Client: What is the target?

Consultant: It is an HPt domain-containing protein from Flavobacterium, possibly just one domain of it. The site is a helical surface, and the binder is a nanobody.

Client: The target sequence is: MEKPNIEYINKLSRNEEVIKQKFIAVLKFELPIEVDAYYVSLHLKKWPQTMECIHKLKHKIAILGLENSYHLADEYEKSDPGSRKDLQLAFEKTLTLMLHFVNGI

The starting nanobody is: QVQLVESGGGLVQAGGSLRLSCAASGIIFSFTNMAWYRQDPGKQRALVARIYIGGTTIYDDSVKGRFTISRDNAKNTVHLQMNSLKPEDTAVYYCNARDGLRNRDYWGQGTQVTVSS

The predicted pose of the binder on its target:
Amino acid sequence: MEKPNIEYINKLSRNEEVIKQKFIAVLKFELPIEVDAYYVSLHLKKWPQTMECIHKLKHKIAILGLENSYHLADEYEKSDPGSRKDLQLAFEKTLTLMLHFVNGI
Amino acid sequence: QVQLVESGGGLVQAGGSLRLSCAASGIIFSFTNMAWYRQDPGKQRALVARIYIGGTTIYDDSVKGRFTISRDNAKNTVHLQMNSLKPEDTAVYYCNARDGLRNRDYWGQGTQVTVSS
Repeated sequence: MEKPNIEYINKLSRNEEVIKQKFIAVLKFELPIEVDAYYVSLHLKKWPQTMECIHKLKHKIAILGLENSYHLADEYEKSDPGSRKDLQLAFEKTLTLMLHFVNGI
Repeated sequence: QVQLVESGGGLVQAGGSLRLSCAASGIIFSFTNMAWYRQDPGKQRALVARIYIGGTTIYDDSVKGRFTISRDNAKNTVHLQMNSLKPEDTAVYYCNARDGLRNRDYWGQGTQVTVSS
């Protein structure tokens, strides 16, 4: 099972601790906001807005090294209503794992 | 084992206030969307208010401006402050937790709120 990691953040920061902590702080701030925006748009059944939220969250999925989850999120963003439910459940599980990981670093 | 335990219900006169509380255990509370629903006899449960992981809130139109949902992640509790209560607010109120990791909804046992005219 793939796991979130900060290898990409380490690369972007060139392993400089101050820069790394700034990236982490931004991630800690933005992730819950973007997750909330996704859930609100989904509750309001505004699919174009939900797609925009999924698109933003794909960037954070990529930043956390979750390659398989990125492809699943891409499928979810492009999904038809009839096949969407399983993709939604898997995507939301990924969001929860990301929140847990980011909270613990 | 997931448990949601509601408290704070009771009898109150119209125009009064009540504060409902829901204590949660067995879930990762800070990463769980929480909600209050209410149910009239013979009807389906209806959403009253929801609070998301990041603190965003939504309300049914009938309670906007009168009810406030809040969460305390340190105490694993969610609250519903109910002001300016009306007889039509009379219902059993249920705490709900949506656990995205397990893809399941969990429900409390409910607490009765009765608003007399």

How do they meet?

Consultant: The binder's CDR2 loop sits against target Asp36, Tyr39, Val40 and His43, while CDR1 and CDR3 reach the stretch from target Leu89 to Asn103. Numbering runs sequentially along each chain, without an antibody scheme. All structures and binding effects here are computed predictions, with no experimental measurements behind them.

Client: Each mutation is in the binder, judged against the best design so far. How do you rate leucine in place of Tyr52, in CDR2?

Consultant: Very harmful, by prediction. The tyrosine rests against target Asp36, Tyr39 and Val40, whereas the variant has no reliable docking position. Leucine probably cannot cover the same area as the ring.

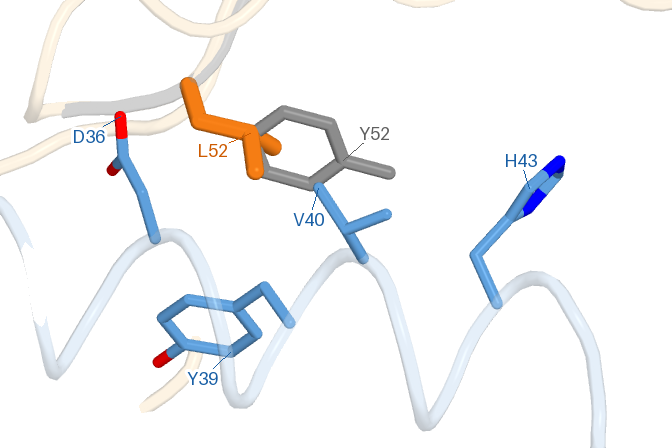
Leucine in place of Tyr52, overlaid on the earlier pose near target Asp36, Tyr39, Val40 and His43, with the old side chain gray, the new one orange and target residues blue. In every panel, a dashed line is a polar contact in that particular model; only those that persist from model to model count as bonds in the text.

Client: Does asparagine in place of Ile53 make the binder less effective?

Consultant: Yes, it is predicted to be less effective. Isoleucine packs against target Leu99, and its backbone hydrogen-bonds to target Asp36. Asparagine only grazes them, and other contacts shift. A polar group seems poorly suited beside that leucine.

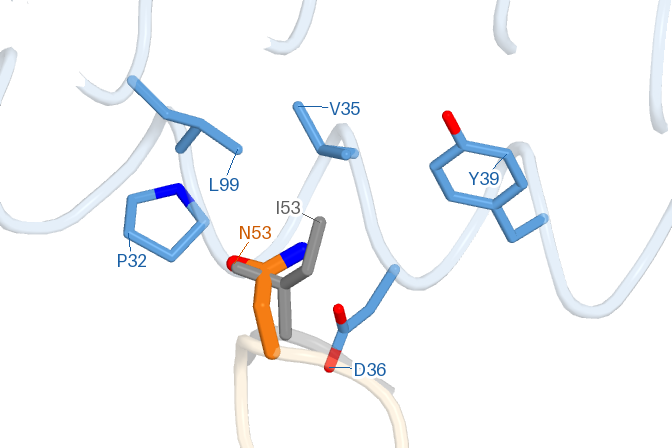
Asparagine in place of Ile53, with target Val35, Asp36 and Leu99.

Client: Does valine in place of Ile58 make it bind better?

Consultant: Yes, predicted binding goes up, making this the best design so far. Both side chains lie against target His43 at the end of CDR2, so the contacts do not explain the gain.

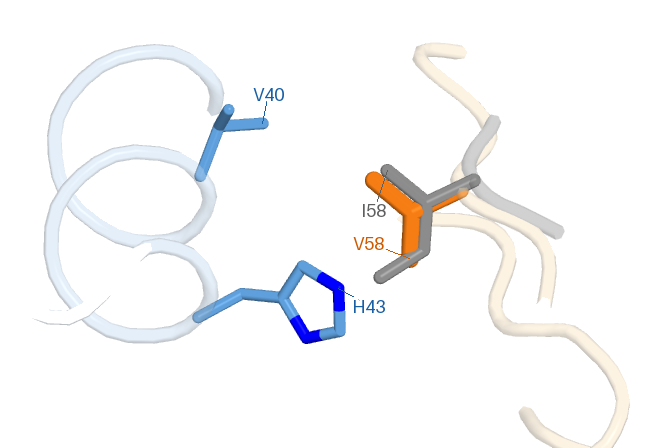
Valine in place of Ile58, with target Val40 and His43.

Client: What does histidine in place of Asn33, in CDR1, do to complex formation?

Consultant: Complex formation is predicted to be disfavoured. Either residue touches target Tyr39, but target His43 now loses binder Val58 and meets binder Tyr52. The larger ring may nudge the binder out of position.

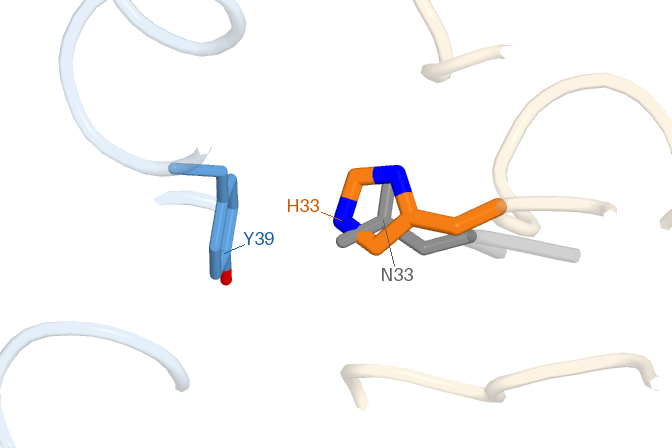
Histidine in place of Asn33, with target Tyr39.

Client: What is the net effect of phenylalanine in place of Leu101, in CDR3?

Consultant: A large net loss in predicted binding. Leucine nestles against target Thr96 and Leu97, while the variant yields no trustworthy complex. Both residues are hydrophobic, so shape is the likely problem.

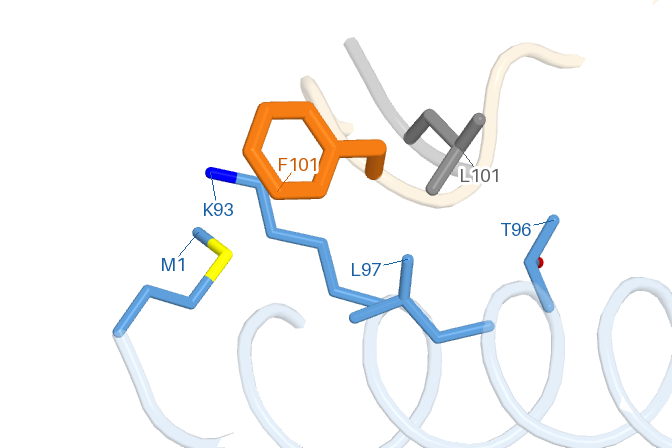
Phenylalanine in place of Leu101, overlaid on the earlier pose near target Lys93, Thr96 and Leu97.

Client: How does histidine in place of Thr56 affect recognition?

Consultant: Predicted recognition suffers badly. Histidine keeps the backbone hydrogen bond to target Asp36 and the packing against Asp36 and Val40. However, threonine's side-chain bond to Asp36 disappears, which suggests its hydroxyl matters.

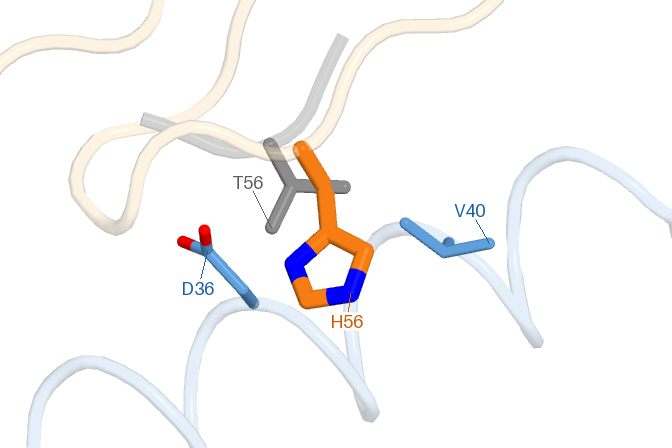
Histidine in place of Thr56, with target Asp36 and Val40.

Client: How would you rate leucine in place of the binder's Asn103?

Consultant: Strongly harmful, according to the prediction. This CDR3 asparagine touches target Leu89 and Lys93, and leucine retains only Leu89. Binder Asn33 and Val58 also lose their contacts. A polar side chain may be better suited beside the lysine.

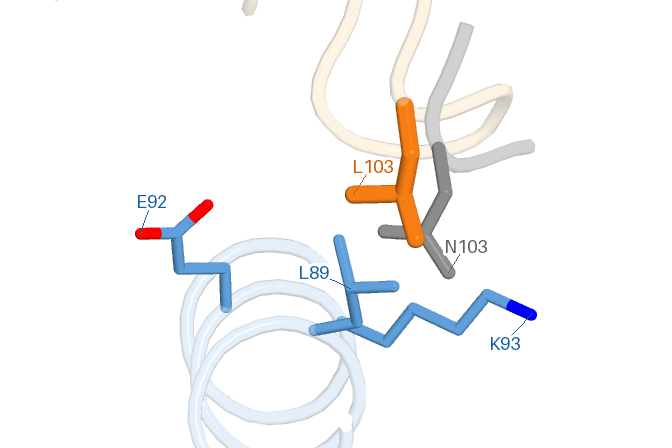
Leucine in place of binder Asn103, with target Leu89, Glu92 and Lys93.

Client: Is the binder less effective with threonine in place of Ile53?

Consultant: Yes, far less effective in the prediction. Where isoleucine meets target Asp36 and Leu99, the variant has no dependable placement. Threonine is branched like isoleucine but smaller and polar, so branching alone appears insufficient.

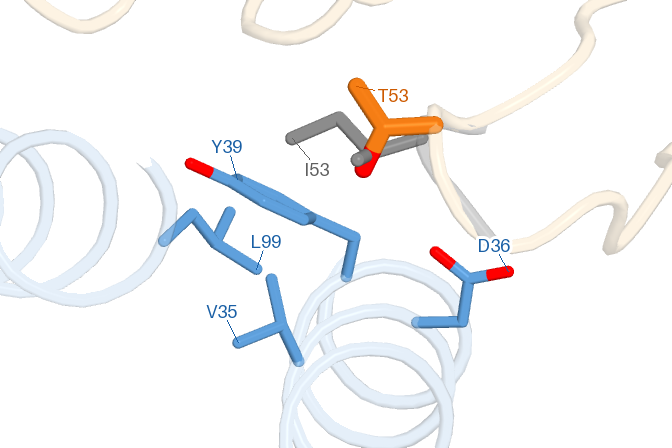
Threonine in place of Ile53, overlaid on the earlier pose near target Val35, Asp36 and Leu99.

Client: Does arginine in place of Gly54 improve binding?

Consultant: No, it is expected to bind much worse. Arginine keeps glycine's backbone bond to target Asp36 and adds packing against target Pro32, Ile33 and Asp36. Yet binder Gly55 and Thr56 lose their backbone bonds to Asp36. The turn probably needs glycine here to hold its shape around the carboxylate.

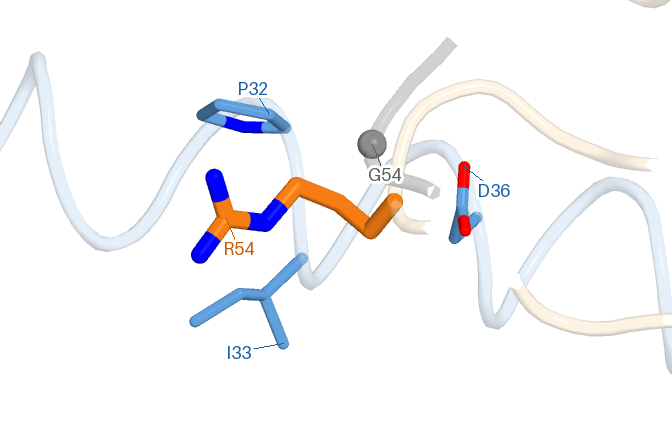
Arginine in place of Gly54, with target Pro32, Ile33 and Asp36.

Client: What happens to complex formation with glutamine in place of Tyr52 and methionine in place of Ile53?

Consultant: It is predicted to be strongly disfavoured. The original pair spans target Asp36, Tyr39, Val40 and Leu99, and no convincing arrangement emerges without them. Neither mutation can be blamed individually.

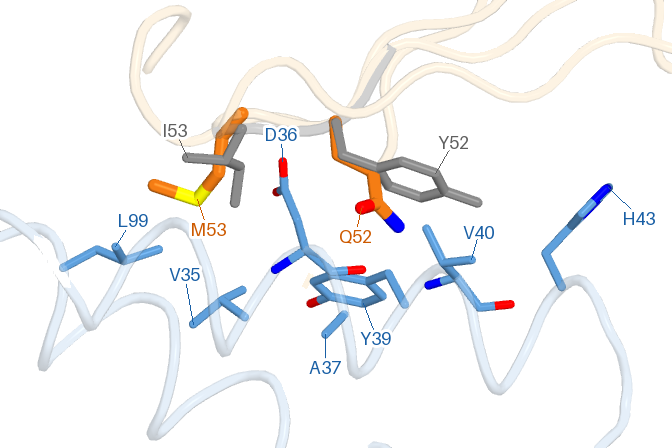
Glutamine in place of Tyr52 and methionine in place of Ile53, overlaid on the earlier pose near target Asp36, Tyr39, Val40 and Leu99.

Client: What is the net result of leucine in place of Val58?

Consultant: A large predicted loss. Valine touches target His43, but with leucine the docking becomes uncertain. Valine and isoleucine both branch next to the backbone, which may suit this strand better than leucine's more distant fork.

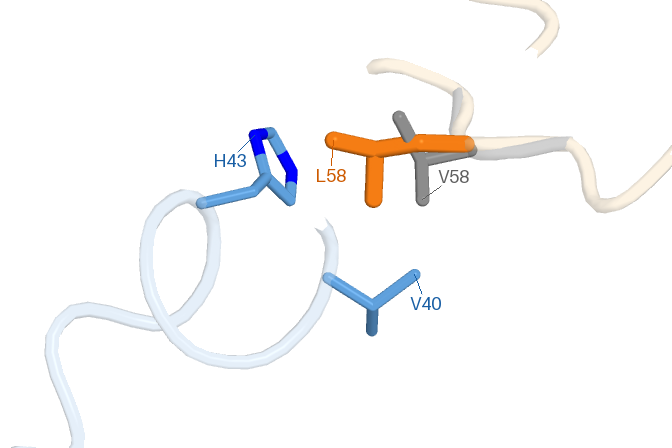
Leucine in place of Val58, overlaid on the earlier pose near target Val40 and His43.

Client: How is recognition affected by lysine in place of Tyr52 and histidine in place of Leu101?

Consultant: Modelled recognition suffers greatly, and no credible complex forms. The pair replaces the ring against target Tyr39 and Val40 and the leucine against target Thr96 and Leu97. Both spots plausibly prefer less polar partners, though the two effects cannot be separated.

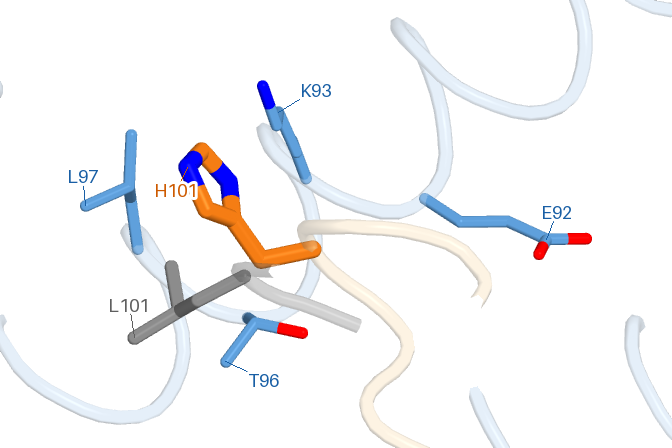
Histidine in place of Leu101, overlaid on the earlier pose near target Lys93, Thr96 and Leu97.

Client: Your rating for methionine in place of the binder's Asn103?

Consultant: Predicted to be very harmful. Methionine keeps asparagine's contacts with target Leu89 and Lys93 and adds target Glu92, but binder Asn33 leaves target Tyr39. As with leucine, a hydrophobic group may be unwelcome among these charges.

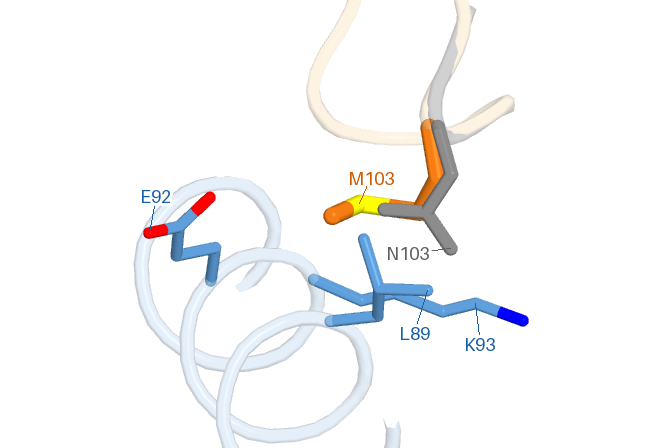
Methionine in place of binder Asn103, with target Leu89, Glu92 and Lys93.

Client: Does arginine in place of Gly55 make the binder less effective?

Consultant: No, it is predicted to be more effective, and becomes the best design so far. The backbone bond to target Asp36 stays. Target His43 loses binder Val58 but gains packing from binder Arg50 and Tyr52, plus a hydrogen bond from Tyr52. Similar shifts occur in poorer variants, so they are not a full explanation. Positive charge near Asp36 might help, although no salt bridge appears.

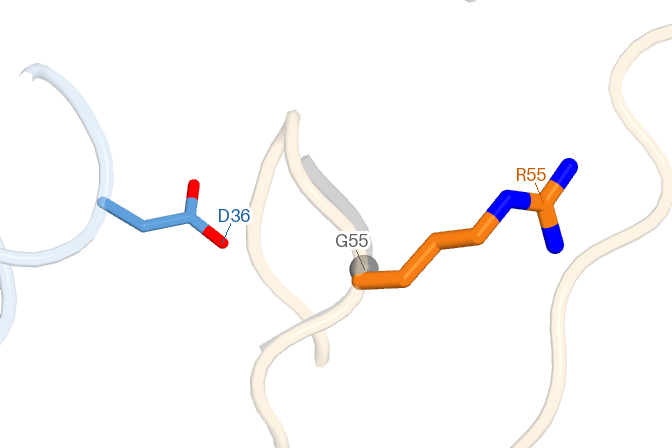
Arginine in place of Gly55, with target Asp36.

Client: Does it bind better with tyrosine in place of Ser30 and leucine in place of Phe31?

Consultant: Yes, computed binding goes up, and both CDR1 mutations are carried forward. Serine has no lasting contact, whereas tyrosine hydrogen-bonds to target His100 and Asn103 and packs against the latter. Leucine keeps phenylalanine's contacts with target Leu99 and His100, trading target Asn103 for Thr96. A close approach of like charges, binder Arg98 and target Lys85, also disappears. The credit belongs to the pair.

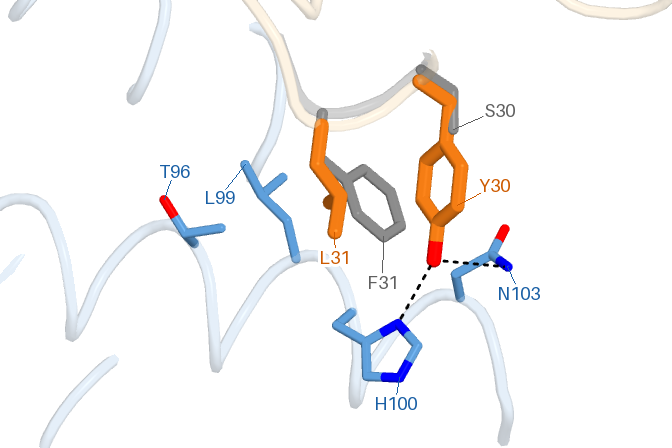
Tyrosine in place of Ser30 and leucine in place of Phe31, with target Thr96, Leu99, His100 and Asn103.

Client: What does glutamate in place of Leu31 do to complex formation?

Consultant: It is predicted to leave it about the same, so leucine stays. Glutamate keeps target Thr96 but gives up Leu99 and His100. That packing may be dispensable with binder Tyr30 present.

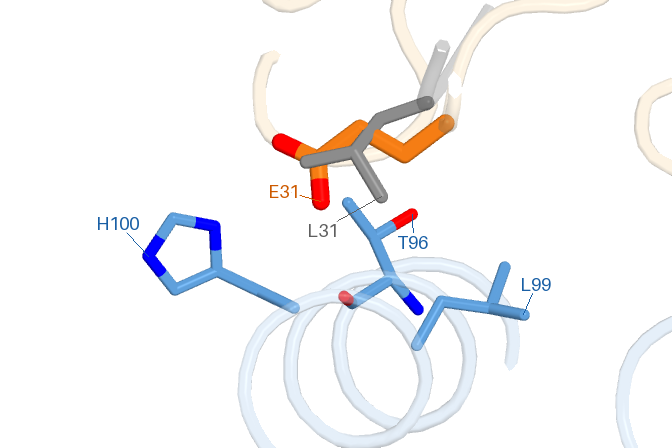
Glutamate in place of Leu31, with target Thr96, Leu99 and His100.

Client: Which design is best overall?

Consultant: The one carrying Tyr30, Leu31, Arg55 and Val58. It is predicted to bind far better than the starting nanobody, with a confidently modelled interface.

Its sequence is: QVQLVESGGGLVQAGGSLRLSCAASGIIFYLTNMAWYRQDPGKQRALVARIYIGRTTVYDDSVKGRFTISRDNAKNTVHLQMNSLKPEDTAVYYCNARDGLRNRDYWGQGTQVTVSS

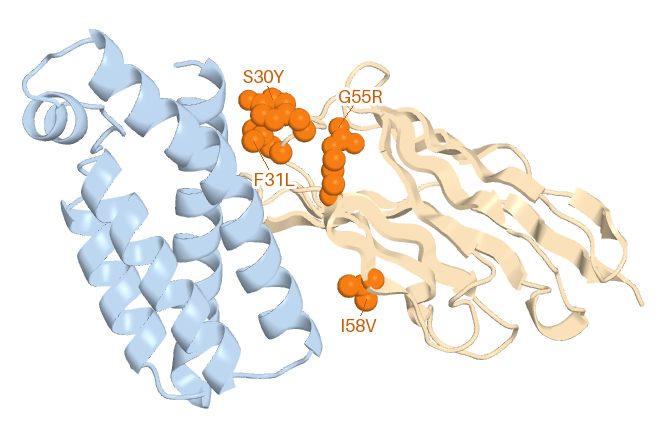
The whole final complex, with the target pale blue, the binder pale orange and side chains that differ from the start as orange spheres.

Client: So what does this target want from a binder?

Consultant: The predictions favor a CDR2 turn that hydrogen-bonds to target Asp36 through the backbone of binder residues 53 to 56, with glycine at 54, arginine at 55 and threonine's hydroxyl at 56. Around it, they favor binder Tyr52 against target Tyr39, Val40 and His43, hydrophobic Ile53 against target Leu99, small Asn33 beside target Tyr39, and compact valine at 58.

Along the other stretch, they favor binder Leu101 against target Thr96 and Leu97, polar binder Asn103 beside target Lys93, and binder Tyr30, paired with Leu31, reaching target His100 and Asn103. Binder position 31 appears tolerant.

They argue against losing the ring at binder position 52, polar residues at 53, bulk at 33, 54 or 56, leucine at 58, rings at 101 and hydrophobic replacements at 103.